Engineer: What surface does this minibinder cover on its target, a bacterial SCP2 domain-containing protein?

Target: MNVNFTITFDYQKFYKEEEFSQTESELRGKIASAKAIEGAVVLDAENQPTIEIIDELLPWIQNLCFRAVSQLMNGEEVRIHYFSRSGYLDLKPVGDNIEVSGNKTASGVYPKSTLLAALFACGERFDALMREIKSNDPNVIGNLNYMRQFAEMAREVLR

Starting binder: PKKLSKKEFNAVLRKFQKEARDLYKALINVATEEQVIGVLKEAYNEWKDAVKKAGAANADELVKELEEYLESMIAHVKLPHS

Computed backbone of the complex, before any changes:
Amino acid sequence: MNVNFTITFDYQKFYKEEEFSQTESELRGKIASAKAIEGAVVLDAENQPTIEIIDELLPWIQNLCFRAVSQLMNGEEVRIHYFSRSGYLDLKPVGDNIEVSGNKTASGVYPKSTLLAALFACGERFDALMREIKSNDPNVIGNLNYMRQFAEMAREVLR
Amino acid sequence: PKKLSKKEFNAVLRKFQKEARDLYKALINVATEEQVIGVLKEAYNEWKDAVKKAGAANADELVKELEEYLESMIAHVKLPHS
């Protein structure tokens, strides 16, 4: 299964992670000066409908890719609310699986260890990109530092 | 009493949501959890009071949406406890 993120500036074109190579200075510059980094987190698995979460990325990477990993490892149910609009995504441990559902997305059932590893890996790739681009917005910088606290928690429980 | 159109209803909701997001982003890394929640609740109460004073027929529905969003923002503020 794959968990990926995309970035958009106009909610029409969604750029994949690979489109932000070091030679794409214009695209990287738009992220560096953005007050909100908008895009989608996409969950893809064989024989499951695609789950696409369109919102501001930073809260979703923080809460889905990092915070939820720790909570789900502890057997907790997780509800993650959308940041830019009403709605939520639910993640429920059921045996060795996680049931994912929401009021704005498709639903799916995923092996727990597979889903959590894919979520964490997606979050780490997002963080790596943000470290390369180096935002010039003080709130984004501070919010990324806040996100990284949850990344450390998730890393510890996945050991 | 007059009813807000879908467009008018959503415009109010979006303005509150943007204000709440801006408050969260400005405060989350420099204020305590209690302080951030307090500021968000204060903003909600101001918007709720304004909506109720306007007296549209669907004011209660709009206040419910404002409250639901407040709860989601508070969930963003709170750290998980194991």
């Amino acid at each position: 299964m794959n968990v990926n993120f995309t970035i958009t500036f106009d909610y029409q074109k969604f750029y994949k992670e690979e489109e932000f190579s070091q030679t794409e200075s214009e695209l990287r510059g738009k992220i560096a000066s953005a007050k909100a980094i908008e895009g989608a987190v996409v969950l893809d698995a064989e024989n499951q409908p695609t789950i696409e979460i369109i919102d501001e990325l930073l809260p979703w990477i923080q809460n889905l890719c990092f915070r939820a990993v720790s909570q789900l490892m502890n057997g907790e149910e997780v509800r993650i609310h959308y940041f830019s609009r009403s709605g939520y995504l639910d993640l429920k441990p059921v045996g060795d699986n996680i049931e994912v559902s929401g009021n704005k997305t498709a639903s799916g059932v995923y092996p727990k260890s597979t889903l959590l590893a894919a979520l964490f890996a997606c979050g780490e790739r997002f963080d790596a990109l943000m470290r390369e681009i180096k935002s010039n917005d003080p709130n984004v910088i501070g919010n990324l530092n806040y996100m990284r606290q949850f990344a450390e928690m998730a890393r510890e429980v996945l050991r | 009493p007059k009813k807000l159109s879908k467009k008018e209803f959503n415009a109010v909701l979006r303005k509150f949501q943007k204000e709440a997001r801006d408050l969260y982003k400005a405060l989350i890394n420099v204020a305590t959890e209690e302080q951030v929640i307090g500021v968000l609740k204060e903003a909600y109460n101001e918007w709720k009071d304004a909506v109720k004073k306007a007296g549209a027929a669907n004011a209660d529905e709009l206040v419910k949406e404002l409250e639901e969003y407040l709860e989601s923002m508070i969930a963003h503020v709170k750290l998980p406890h194991s």

Analyst: It spans helices, a strand and a loop. Binder Arg21 and Lys25 form salt bridges with target Glu56, while binder Tyr24 and Met73 lie against target Phe83. All structures and outcomes here are computed predictions of the interface, not measurements.

Engineer: Would you keep a mutant with p.Arg21Leu, p.Tyr24His and p.Ser72Tyr?

Analyst: Drop it; predicted binding suffers greatly, and no reliable pose emerges. Leucine cannot pair with target Glu56, histidine offers target Phe83 a smaller ring, and tyrosine may crowd target His81.

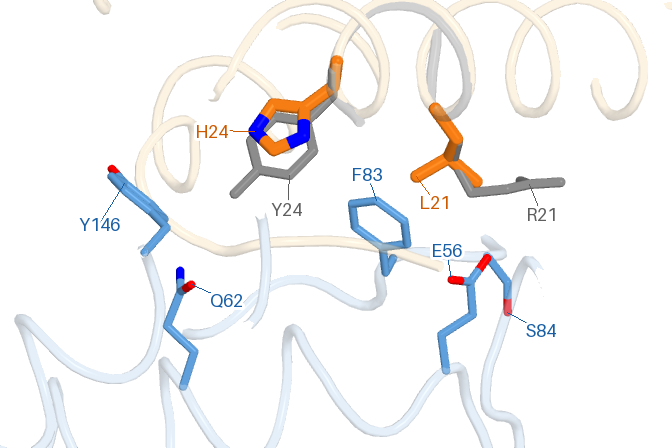
Binder p.Arg21Leu and p.Tyr24His overlaid on the parent's pose near target Glu56 and Phe83, with old side chains gray, new ones orange and target residues blue. The close-ups each come from a single predicted structure, whose polar contacts are dashed; a bond that most other predictions lack is treated as absent in the text.

Engineer: How would p.Arg21Tyr, p.Ile28Ala and p.Ser72Ala fare?

Analyst: Likely far worse than the parent, with no trustworthy placement. Position 21 again loses its charge, and alanine probably falls short of target Tyr146, which binder Ile28 touches.

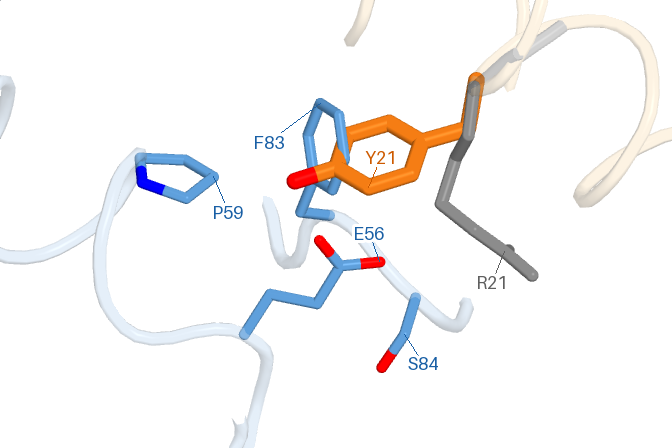
Binder p.Arg21Tyr overlaid on the parent's pose near target Glu56 and Phe83.

Engineer: Rate p.Asn29Gln, p.Ala75Pro and p.His81Phe for affinity.

Analyst: Strongly negative, most likely, and the pose is uncertain. Proline may distort helix 3, where binder Ala75's backbone hydrogen-bonds to target Arg67.

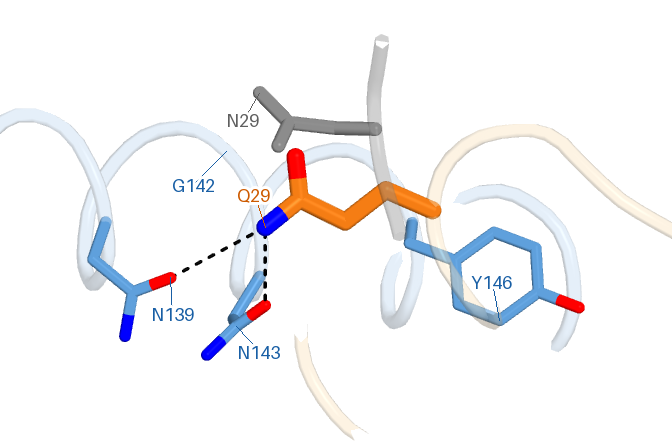
Binder p.Asn29Gln near target Gly142 and Asn143.

Engineer: Do p.Asn29Lys, p.Glu68Asp and p.His76Asn hold the target more firmly?

Analyst: Yes, in the prediction, so this becomes the parent. Binder Asn29 only rests on target Gly142; the longer lysine also hydrogen-bonds to target Asn139 and Asn143 and lies against Tyr146. Binder Asn76 keeps histidine's bond to the target's His81 backbone but loses the one to Asn63. Position 68 makes no steady contact either way. Lysine plausibly helps, though no mutant isolates it.

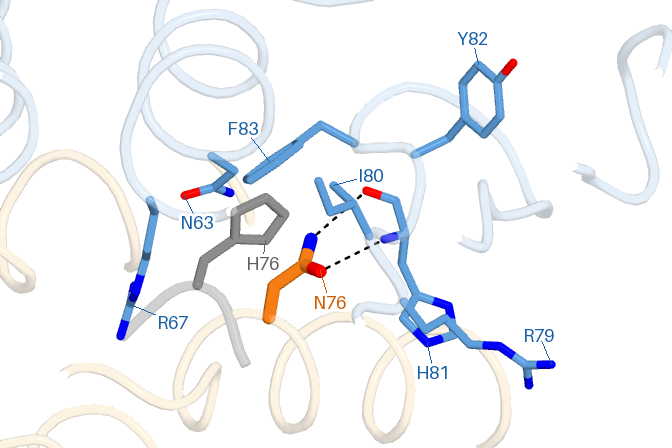
Binder p.His76Asn near target Asn63, His81 and Phe83.

Engineer: Keep or drop p.Lys29Arg, p.Met73Glu and p.Leu79Glu?

Analyst: Drop them; modelled binding falls sharply, without a dependable pose. Charges replace the binder's nonpolar contacts with target Phe83, Asn63 and Arg67, and burying a carboxylate against Phe83 could be costly.

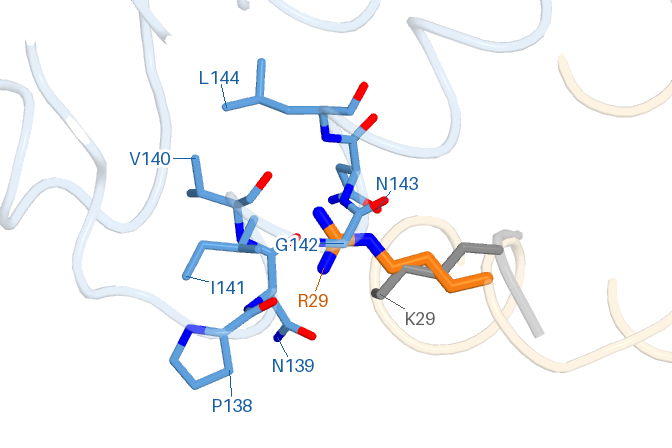
Binder p.Lys29Arg overlaid on the parent's pose near target Asn139 and Asn143.

Engineer: How would p.Ile28Val, p.Lys29Asn and p.Ser72Thr compare?

Analyst: Likely worse than the parent. Valine and threonine preserve contact with target Tyr146 and His81, respectively. Asparagine bonds to the target's Gly142 backbone but forfeits Asn139 and Asn143, while binder Asn76 loses its contacts. Those losses may explain the decline.

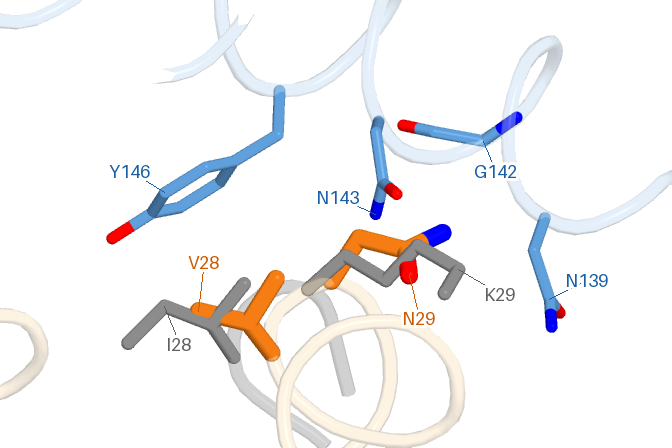
Binder p.Lys29Asn and p.Ile28Val near target Gly142 and Tyr146.

Engineer: What is your rating for p.Lys25Ser, p.Leu79Thr and p.Pro80Glu?

Analyst: Very negative, most likely, with the binding mode unresolved. Serine cannot form a salt bridge with target Glu56, threonine offers target Arg67 less surface, and glutamate replaces a rigid proline touching target Gln71.

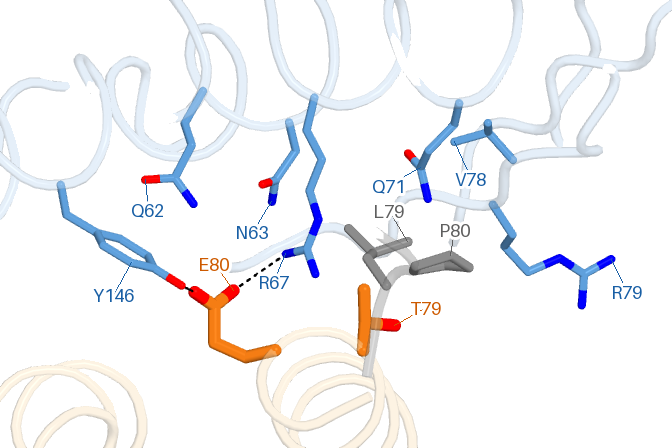
Binder p.Leu79Thr and p.Pro80Glu near target Arg67 and Gln71.

Engineer: I'm curious whether p.Gln17Met, p.His81Arg and p.Ser82Leu tighten the hold.

Analyst: Yes, the predicted hold is much firmer, making this the parent. Binder Gln17 and Ser82 only graze the target, whereas Met17 settles against target Ser84 and Arg85, and Leu82 against target Met153. Binder Arg81 gives up histidine's packing on target Phe150 and Met153. Added nonpolar contact at both edges may outweigh that, but individual contributions are unknown.

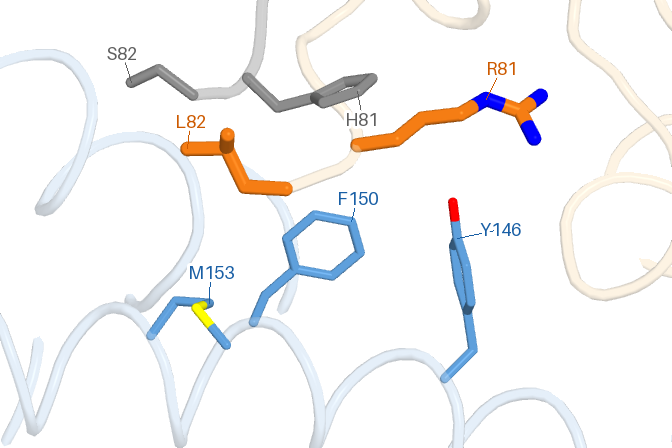
Binder p.Ser82Leu and p.His81Arg near target Phe150 and Met153, with the old binder overlaid on the new pose.

Engineer: Would you keep p.Arg21Leu, p.Lys25Glu and p.Ile28Met?

Analyst: No; expected binding drops steeply, and no convincing pose appears. Both salt-bridge partners of target Glu56 disappear, and the new glutamate probably repels it.

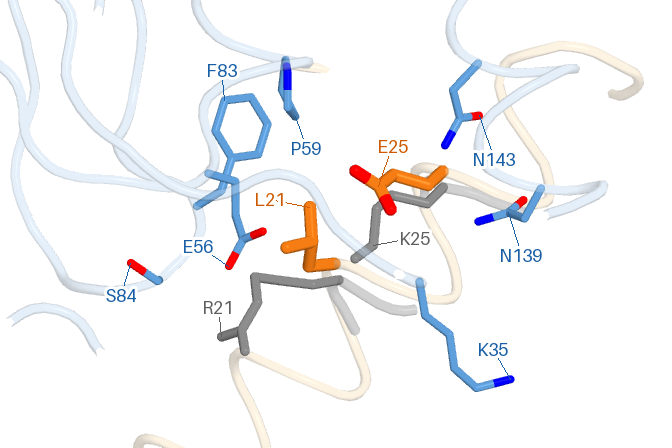
Binder p.Arg21Leu and p.Lys25Glu near target Glu56 and Phe83.

Engineer: Were the binder to carry p.Tyr24Trp, p.Pro80Ala and p.Arg81Asn, how would it fare?

Analyst: Likely much worse, with its placement uncertain. Tryptophan may crowd target Phe83, and alanine may loosen the binder loop where Pro80 meets target Arg67 and Gln71.

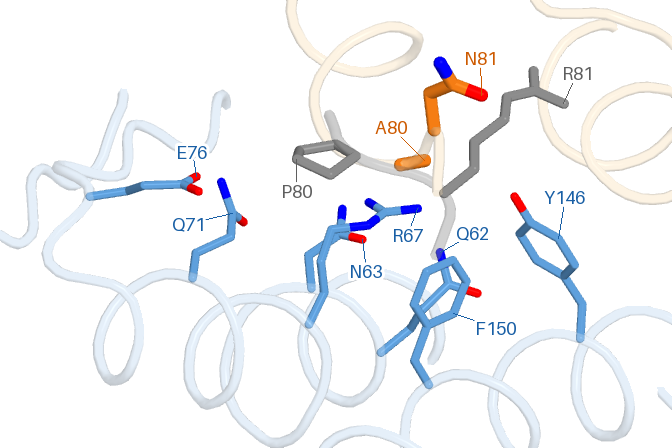
Binder p.Pro80Ala and p.Arg81Asn overlaid on the parent's pose near target Arg67, Gln71 and Phe150.

Engineer: Rate p.Lys25Tyr, p.Lys29Asp and p.Ser72Asn.

Analyst: Heavily negative, most likely, and lacking a credible pose. Tyrosine has no charge for target Glu56, and short aspartate probably cannot reproduce lysine's bonds to target Asn139 and Asn143.

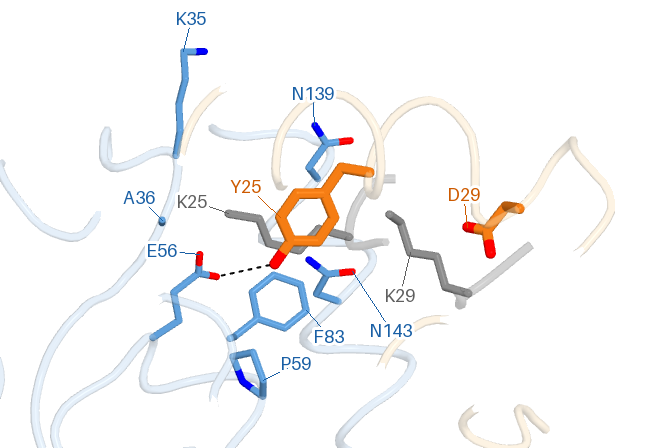
Binder p.Lys25Tyr and p.Lys29Asp near target Glu56, Asn139 and Asn143.

Engineer: Do p.Asn76Ser, p.Arg81Lys and p.Leu82Tyr leave the target bound more firmly?

Analyst: No, far less firmly by prediction, and the pose is doubtful. Serine may not reach the target's His81 backbone, and tyrosine may fit target Met153 less well than leucine.

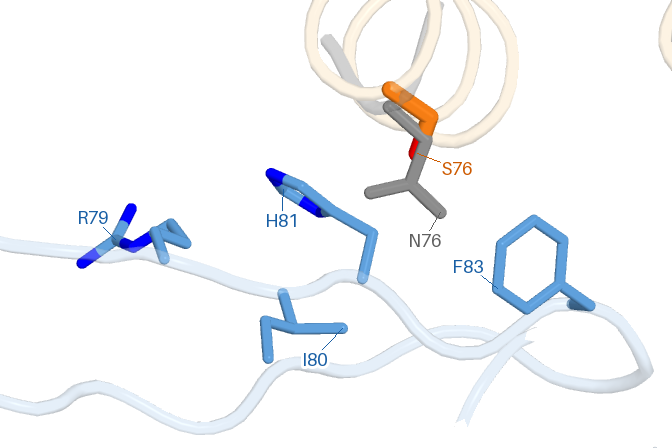
Binder p.Asn76Ser near target His81 and Phe83.

Engineer: Are p.Lys29Met, p.Tyr69Phe and p.Leu79Ser worth keeping?

Analyst: Drop them; computed binding suffers badly. Methionine still touches target Gly142 and Tyr146 but loses lysine's hydrogen bonds. Phenylalanine contacts target Phe83, yet lacks tyrosine's hydroxyl for bonding to its backbone. Serine trades target Asn63 for Phe150, and binder Pro80 loses its contacts. Packing apparently cannot replace the missing bonds.

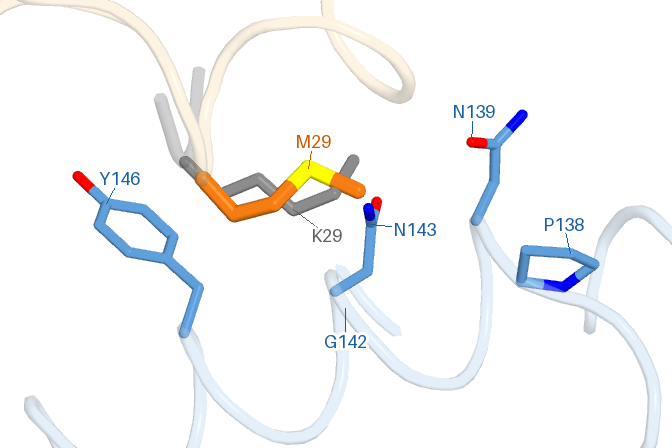
Binder p.Lys29Met near target Asn139, Asn143 and Tyr146.

Engineer: How would p.Ile28Val, p.Lys29Glu and p.Asn76Leu do?

Analyst: Likely far below the parent, without a settled pose. Glutamate cannot donate hydrogen bonds to the target's asparagines, nor leucine's side chain to the target's His81 backbone, which may explain it.

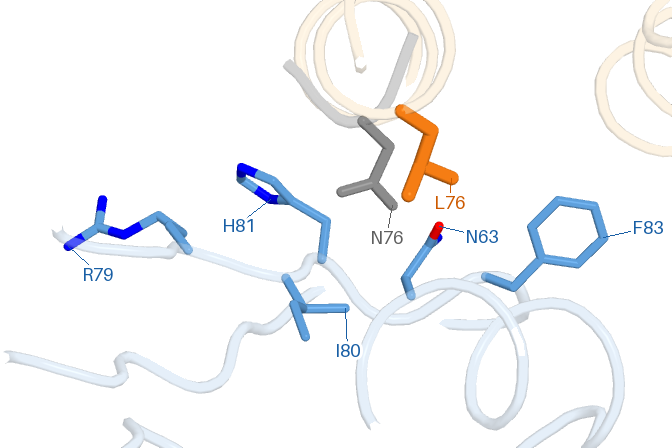
Binder p.Asn76Leu near target His81 and Phe83.

Engineer: Positive, negative or null for p.Lys25Glu, p.Ile28Leu and p.Leu79Phe?

Analyst: Sharply negative, most likely, with no reliable placement. An acid again replaces a partner of target Glu56, and phenylalanine may be too bulky beside target Asn63 and Arg67.

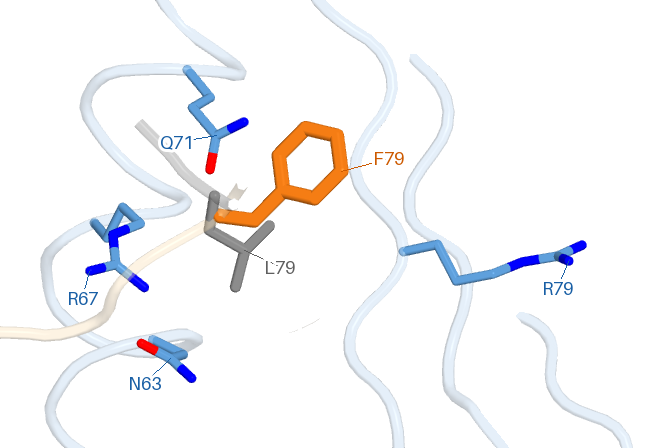
Binder p.Leu79Phe overlaid on the parent's pose near target Asn63 and Arg67.

Engineer: Is the hold firmer with p.Arg21Leu, p.Ala26Tyr and p.Ala75Leu?

Analyst: No, it is predicted to be far weaker, and the pose is unresolved. Leucine at 21 sacrifices the salt bridge to target Glu56. The binder's alanines only brush target Asn139 and His81, so contacts say little about enlarging them.

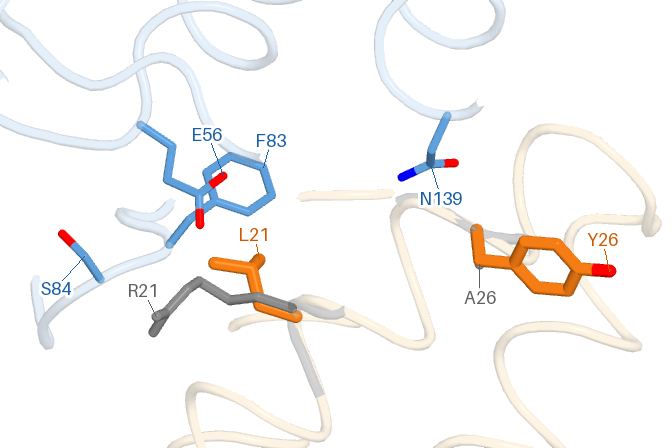
Binder p.Arg21Leu and p.Ala26Tyr overlaid on the parent's pose near target Glu56 and Asn139.

Engineer: Which design is best overall?

Analyst: The one carrying p.Gln17Met, p.Asn29Lys, p.Glu68Asp, p.His76Asn, p.His81Arg and p.Ser82Leu. It is predicted to bind far better than the start, with a confidently modelled interface.

Final binder: PKKLSKKEFNAVLRKFMKEARDLYKALIKVATEEQVIGVLKEAYNEWKDAVKKAGAANADELVKELEDYLESMIANVKLPRL

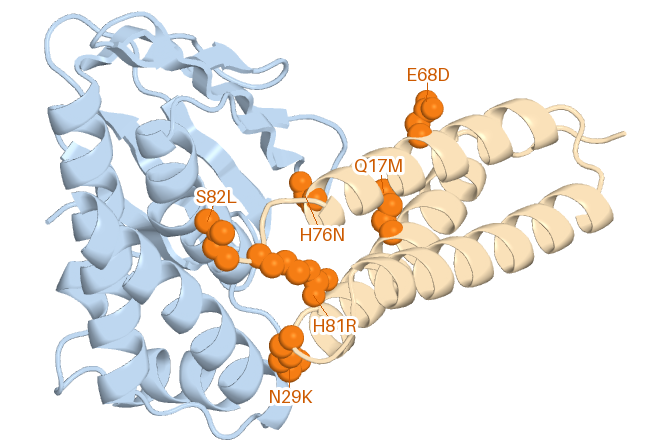
The final complex, target pale blue and binder pale orange, with side chains that differ from the start as orange spheres.

Engineer: What does this target want from a binder?

Analyst: The predictions favor positive charges at binder 21 and 25 for target Glu56, and lysine at 29 for target Asn139 and Asn143. Around target His81 and Phe83, they favor packing from binder Tyr24 and Met73, with Tyr69 and Asn76 bonding to the target's backbone. Nonpolar binder Met17, Ile28, Leu79, Pro80 and Leu82 complete the interface.

They argue against acids at binder 25 or 29, an uncharged residue at 21, and polar replacements for Leu79. Because substitutions always come in groups, each preference remains an inference.